Scientist: Which surface of the target does the binder cover?

Colleague: An exposed strand edge, with the helices and loops beside it, on a phosphohistidine phosphatase from Gammaproteobacteria. The structures and outcomes here are all computed predictions about that interface, not measurements.

Scientist: The target sequence is: MKMLTLVRHAKSSWKDPELSDFDRPLNKRGKRDLPLMAARLVDMNIQPDLILSSGARRAMATAELIAMEQDYSTDKIIEIPELYHARSETLINLLQSQSDHYRSILVVGHSPTLEMASFYLTQELIPKFPTSGVIQLALSITSWEEVAESCGTLERLDYPKLHP

The starting binder, a nanobody, is: QVQLQESGGGLVQPGGSLRLSCAASGDISSIRNMGWYRQSPGKQRELVATIFLEDMMAHVYSVKGRFTISRENAKNAWYLQMNSLKPEDTGVYYCHALLRGGRESWGQGTQVTVSS

Numbering is sequential along each chain, with no antibody scheme. How do they meet?

Colleague: The binder's CDR2 and nearby framework lie along target residues Ile77 to Glu82, and CDR2 also covers Leu94. CDR1 and CDR3 reach the target's Gln96 to Ser99 stretch and Glu145. Each round mutates the working design, the best so far, and is compared with it.

Scientist: Tell me if p.Ala58Gln compromises binding.

Colleague: Yes, predicted binding is compromised. Ala58 in CDR2 only grazes the target's Ile78, Glu79 and Ile80, and with glutamine the binder has no reliable placement. There may be little room beside that strand, so alanine stays.

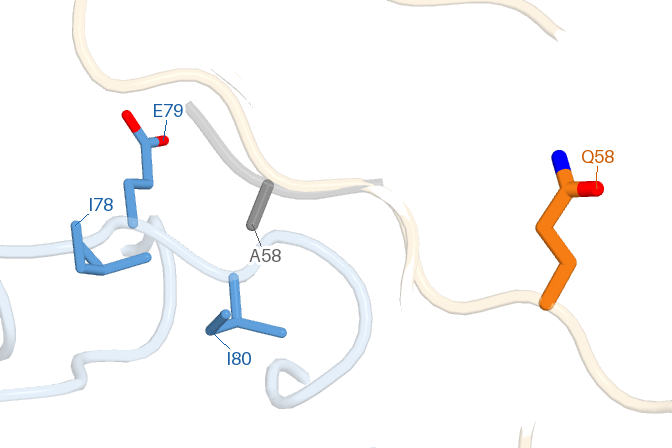
p.Ala58Gln overlaid on the earlier pose near target Ile78, Glu79 and Ile80, with the old side chain gray, the new one orange and target residues blue. These views use one predicted model apiece and draw its polar contacts as dashes; the text follows the consensus of the predictions, so the two can differ.

Scientist: Predict the direction in which p.Gly102Lys shifts affinity.

Colleague: Upward; predicted affinity rises. Gly102 in CDR3 just brushes the target's Asp100 and Glu145, whereas lysine hydrogen-bonds to Thr142 and packs against Ser143. A long polar side chain apparently reaches surface that glycine leaves unused. Lys102 joins the working design.

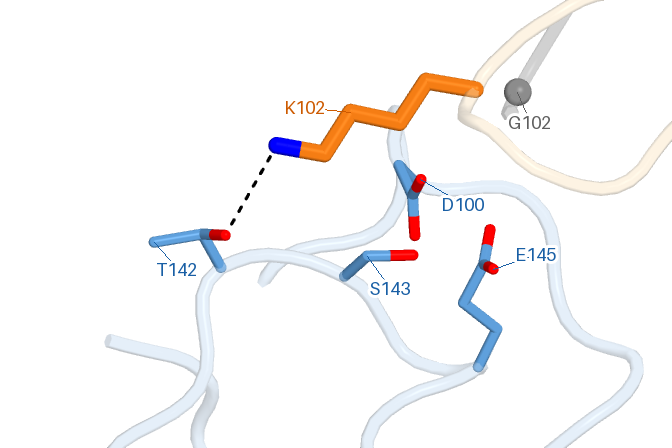
p.Gly102Lys with target Asp100, Thr142, Ser143 and Glu145.

Scientist: How does p.Ala58Pro alter the interaction?

Colleague: The predicted interaction is greatly diminished. Alanine's light touch on target Ile78 to Ile80 gives way to an uncertain pose. Proline may distort the backbone just before the binder's His59, which pairs with the backbone of target Glu79. Ala58 remains.

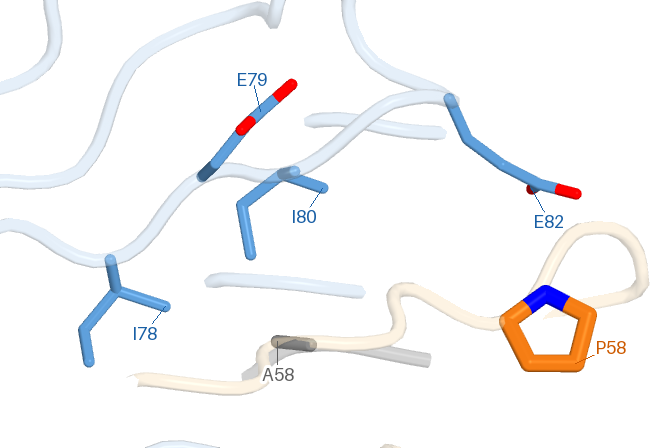
p.Ala58Pro overlaid on the earlier pose, with target Ile78, Glu79, Ile80 and Glu82.

Scientist: Good or bad for binding: p.Leu99His?

Colleague: Bad, by prediction. Leu99 in CDR3 scarcely meets the target's Glu145, yet the histidine variant cannot be placed with confidence. So slight a contact doesn't explain the loss; perhaps leucine supports the loop's shape. It is kept.

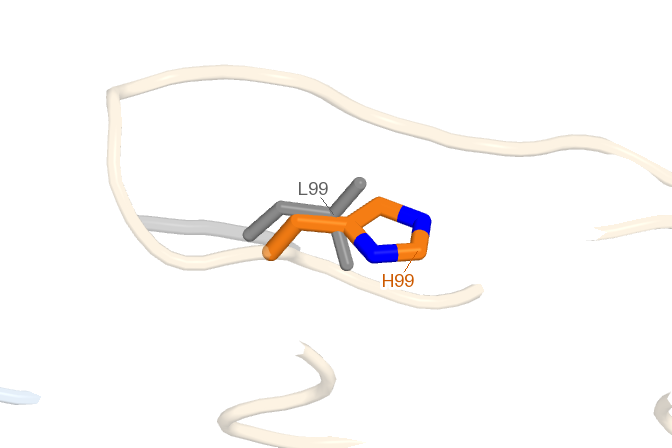
p.Leu99His, with no target residue near enough to draw.

Scientist: Does p.Asn33Phe compromise binding?

Colleague: Yes, predicted binding is severely compromised. Asn33 in CDR1 hydrogen-bonds to the backbone of target Ser97, and with phenylalanine no dependable pose emerges. The ring is probably too bulky for a spot so close to the target's main chain. Asn33 stays.

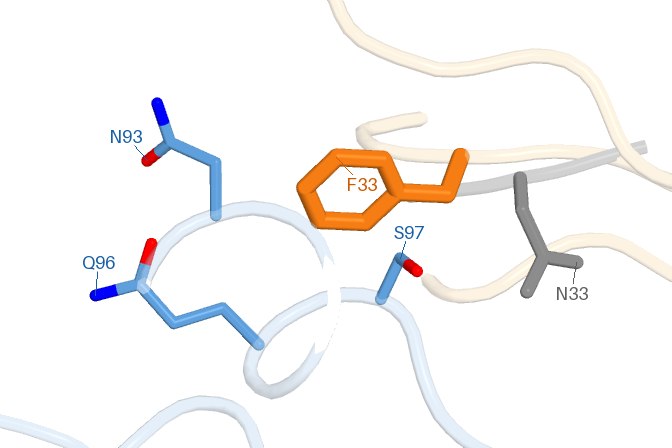
p.Asn33Phe with target Asn93, Gln96 and Ser97.

Scientist: Which way does p.Glu54Thr shift affinity?

Colleague: Upward; affinity is expected to rise. Glu54 in CDR2 initially hydrogen-bonds to target Asn93, but in the working design it has no steady contact, and neither does threonine. Elsewhere, the binder's His59 gains a hydrogen bond and packing with Glu79, and its Val60 meets Lys76, while its Phe52 and Leu98 lose Gln98 and Ser99, respectively. The benefit looks indirect, perhaps from removing a negative charge near an acidic surface. Thr54 is carried forward.

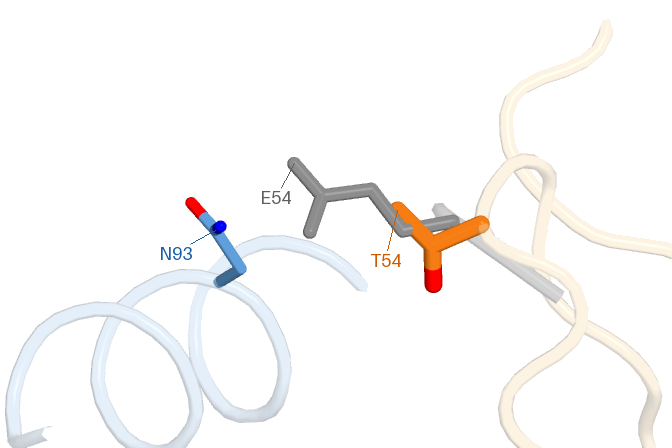
p.Glu54Thr with target Asn93.

Scientist: How do p.Arg32Tyr and p.Glu104Gly together alter the interaction?

Colleague: The modelled interaction is greatly diminished. Arg32 in CDR1 hydrogen-bonds to the target's Gln96 backbone and rests against Glu145, while Glu104 in CDR3 hydrogen-bonds to target Ser99. The double mutant has no trustworthy pose. Losing those polar links may be why, but this round cannot apportion blame. Neither mutation is kept.

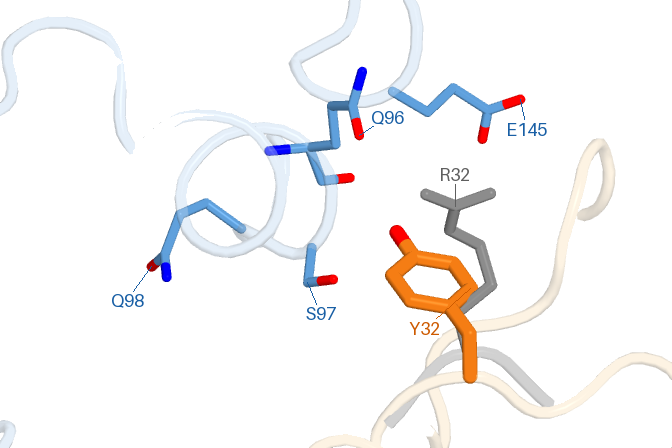
p.Arg32Tyr overlaid on the earlier pose, with target Gln96, Ser97, Gln98 and Glu145.

Scientist: Good or bad for binding: p.Asn33Lys?

Colleague: Very bad, the prediction says. Asparagine's bond to the target's Ser97 backbone again gives way to an unresolved pose. Lysine can donate hydrogen bonds, but it is longer and charged, which suggests that fit matters here. Asparagine remains.

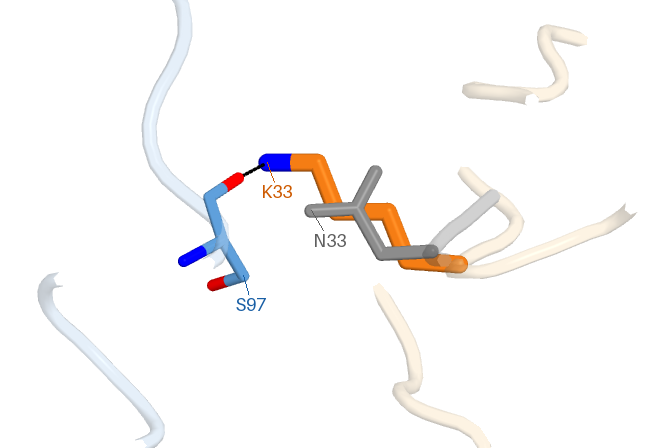
p.Asn33Lys with target Ser97.

Scientist: Tell me if p.Phe52Tyr with p.Met57Pro compromises binding.

Colleague: It doesn't; predicted binding is much stronger. In CDR2, Phe52 packs against target Leu94 and Ser97, whereas tyrosine covers Ile80, Leu94 and Gln98. Pro57, like methionine, only skims target Glu79 to Pro81. The binder's Leu53 gains packing on Asn93 and Ser97, though its Arg32 loses the Gln96 bond and its His59 loses some contact with Glu79. Tyrosine may fill the hydrophobic patch better and proline may stiffen the loop, but their effects can't be separated. Both enter the working design.

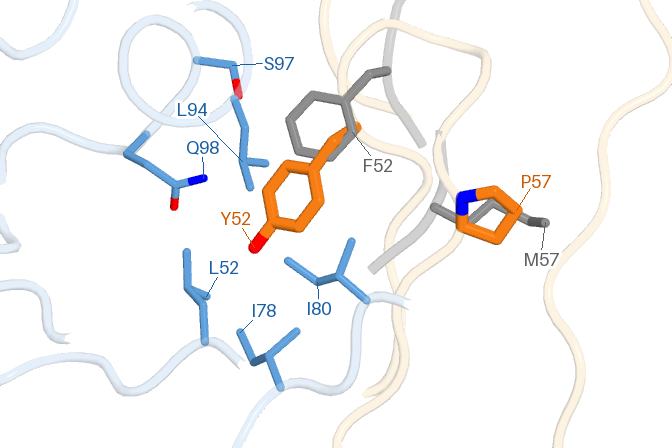
p.Phe52Tyr and p.Met57Pro with target Leu52, Ile78, Ile80, Leu94, Ser97 and Gln98.

Scientist: Predict how p.Lys102Gln shifts affinity.

Colleague: Upward; computed affinity rises. By now Lys102 bonds to the target's Gln96 and Gln98 backbones and leans on Glu145. Glutamine bonds to the Gln98 and Asp100 backbones and the Asp100 side chain, and packs against Ser99 and Asp100. Its amide both donates and accepts hydrogen bonds, which likely suits this loop. The binder's Arg32 also regains a salt bridge to Glu145, and its Leu98 returns to Ser99. Gln102 is adopted.

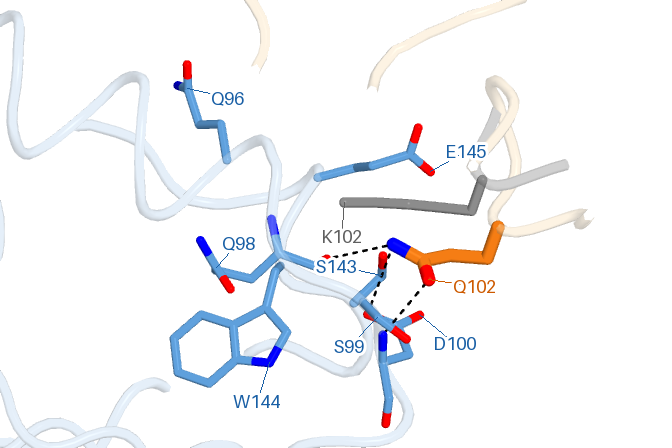
p.Lys102Gln with target Gln96, Gln98, Ser99, Asp100, Ser143, Trp144 and Glu145.

Scientist: How does p.Glu104Gly alone alter the interaction?

Colleague: The predicted interaction is diminished. Glu104 now hydrogen-bonds to the target's His101, while glycine holds no steady contact and may loosen CDR3. It could therefore have contributed to the earlier double mutant's decline, though the background differs. Glu104 stays.

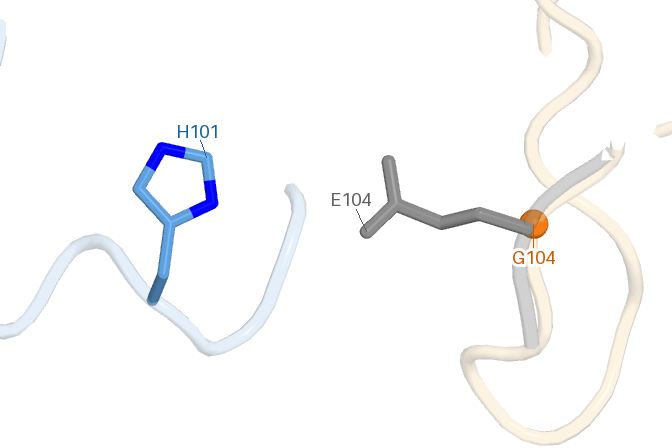
p.Glu104Gly with target His101.

Scientist: Good or bad for binding: p.Met56Lys with p.Arg100Tyr?

Colleague: Very bad, as modelled. Met56 in CDR2 packs against target Glu82, Asn93 and Leu94; lysine retains only Glu82, although the binder's Thr54 gains a hydrogen bond there. Position 100 in CDR3 just grazes target Glu145 with either residue. A charge beside hydrophobic Leu94 could be costly, but tyrosine might also be responsible. Both are dropped.

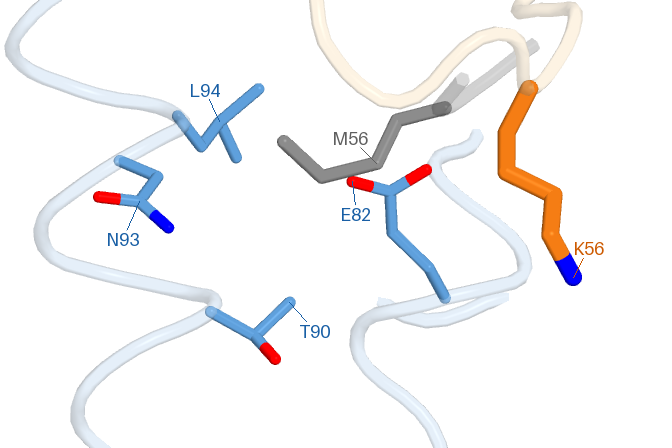
p.Met56Lys with target Glu82, Thr90, Asn93 and Leu94.

Scientist: Does p.Met56Val compromise binding?

Colleague: No, predicted binding is intact and about the same. Valine also retains only target Glu82, so losing the Asn93 and Leu94 contacts need not be damaging. The binder's Leu53 may compensate through new backbone hydrogen bonds with Leu94 and Ser97, while its Val60 shifts from Lys76 to Ile78. With no clear gain, Met56 remains.

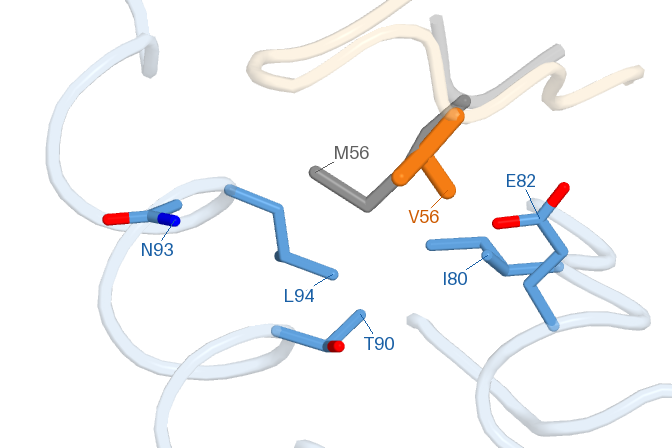
p.Met56Val with target Ile80, Glu82, Thr90, Asn93 and Leu94.

Scientist: Which way does p.Thr54Ser shift affinity?

Colleague: Neither way; predicted affinity is essentially unchanged. Neither residue touches the target consistently. Both are small and neutral, which fits the idea that shedding glutamate is what helps. Thr54 stays.

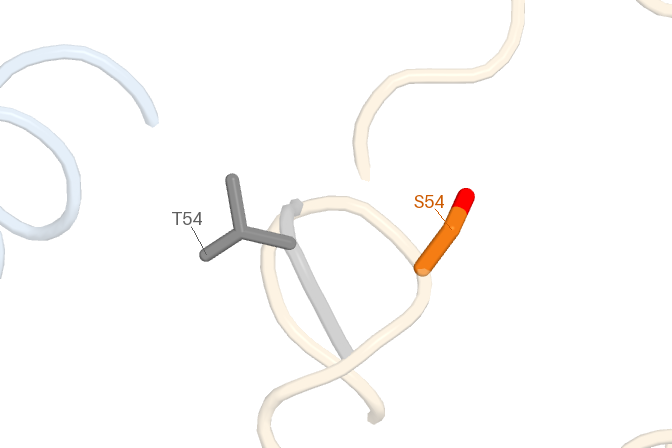
p.Thr54Ser, with the old binder overlaid on the new pose and no target residue near enough to draw.

Scientist: State how p.Arg100Leu alters the interaction.

Colleague: It leaves the modelled interaction about level. Leucine, like arginine, only brushes target Glu145, so this charge seems dispensable. The binder's Arg32 loses its salt bridge to Glu145 without evident cost. The working design keeps Arg100.

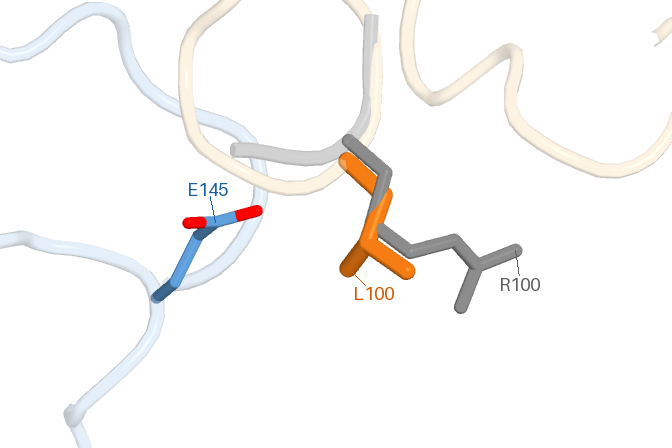
p.Arg100Leu with target Glu145.

Scientist: Good or bad for binding: p.Asn33Trp?

Colleague: Very bad, in the prediction. Tryptophan preserves the hydrogen bond to the target's Ser97 backbone and even packs against that residue, so the contacts don't explain the loss. Like phenylalanine and lysine, it is larger than asparagine, which suggests crowding. Asn33 is retained.

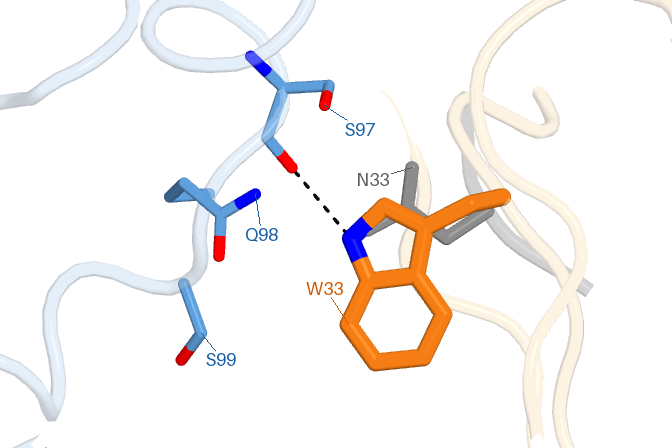
p.Asn33Trp with target Ser97, Gln98 and Ser99.

Scientist: Which design comes out best overall?

Colleague: The one carrying p.Phe52Tyr, p.Glu54Thr, p.Met57Pro and p.Gly102Gln. It has a confidently modelled interface and is predicted to bind far better than the start.

Its sequence is: QVQLQESGGGLVQPGGSLRLSCAASGDISSIRNMGWYRQSPGKQRELVATIYLTDMPAHVYSVKGRFTISRENAKNAWYLQMNSLKPEDTGVYYCHALLRGQRESWGQGTQVTVSS

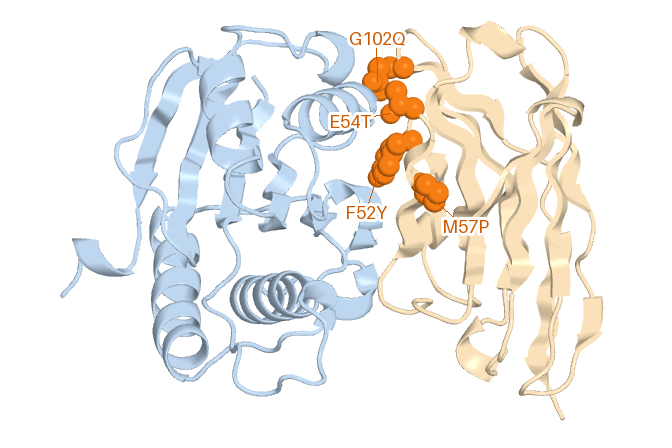
The whole final complex, with the target pale blue, the binder pale orange and side chains that differ from the start as orange spheres.

Scientist: So what does this target want from a binder?

Colleague: The predictions favor backbone pairing along its exposed edge, where binder His59, Tyr61 and Ser62 meet target Glu79, Ile77 and Asp75, and binder Lys64 adds a salt bridge to Glu79. They favor an aromatic residue at binder position 52 over target Ile80 and Leu94, best seen as tyrosine together with Pro57. Nearby, position 56 accepts methionine or valine, and position 54 does best small and neutral.

Around the target's Gln96 to His101 stretch, they favor well-fitted polar groups: binder Arg32 to the Gln96 backbone, Asn33 to the Ser97 backbone, Gln102 to Gln98 and Asp100, and Glu104 to His101.

They disfavor larger residues at binder position 33, glutamine or proline at 58, histidine at 99 and glycine at 104, as well as the pairs Tyr32 with Gly104 and Lys56 with Tyr100. Even lightly touching residues such as the binder's Ala58 and Leu99 can matter to the predicted fit.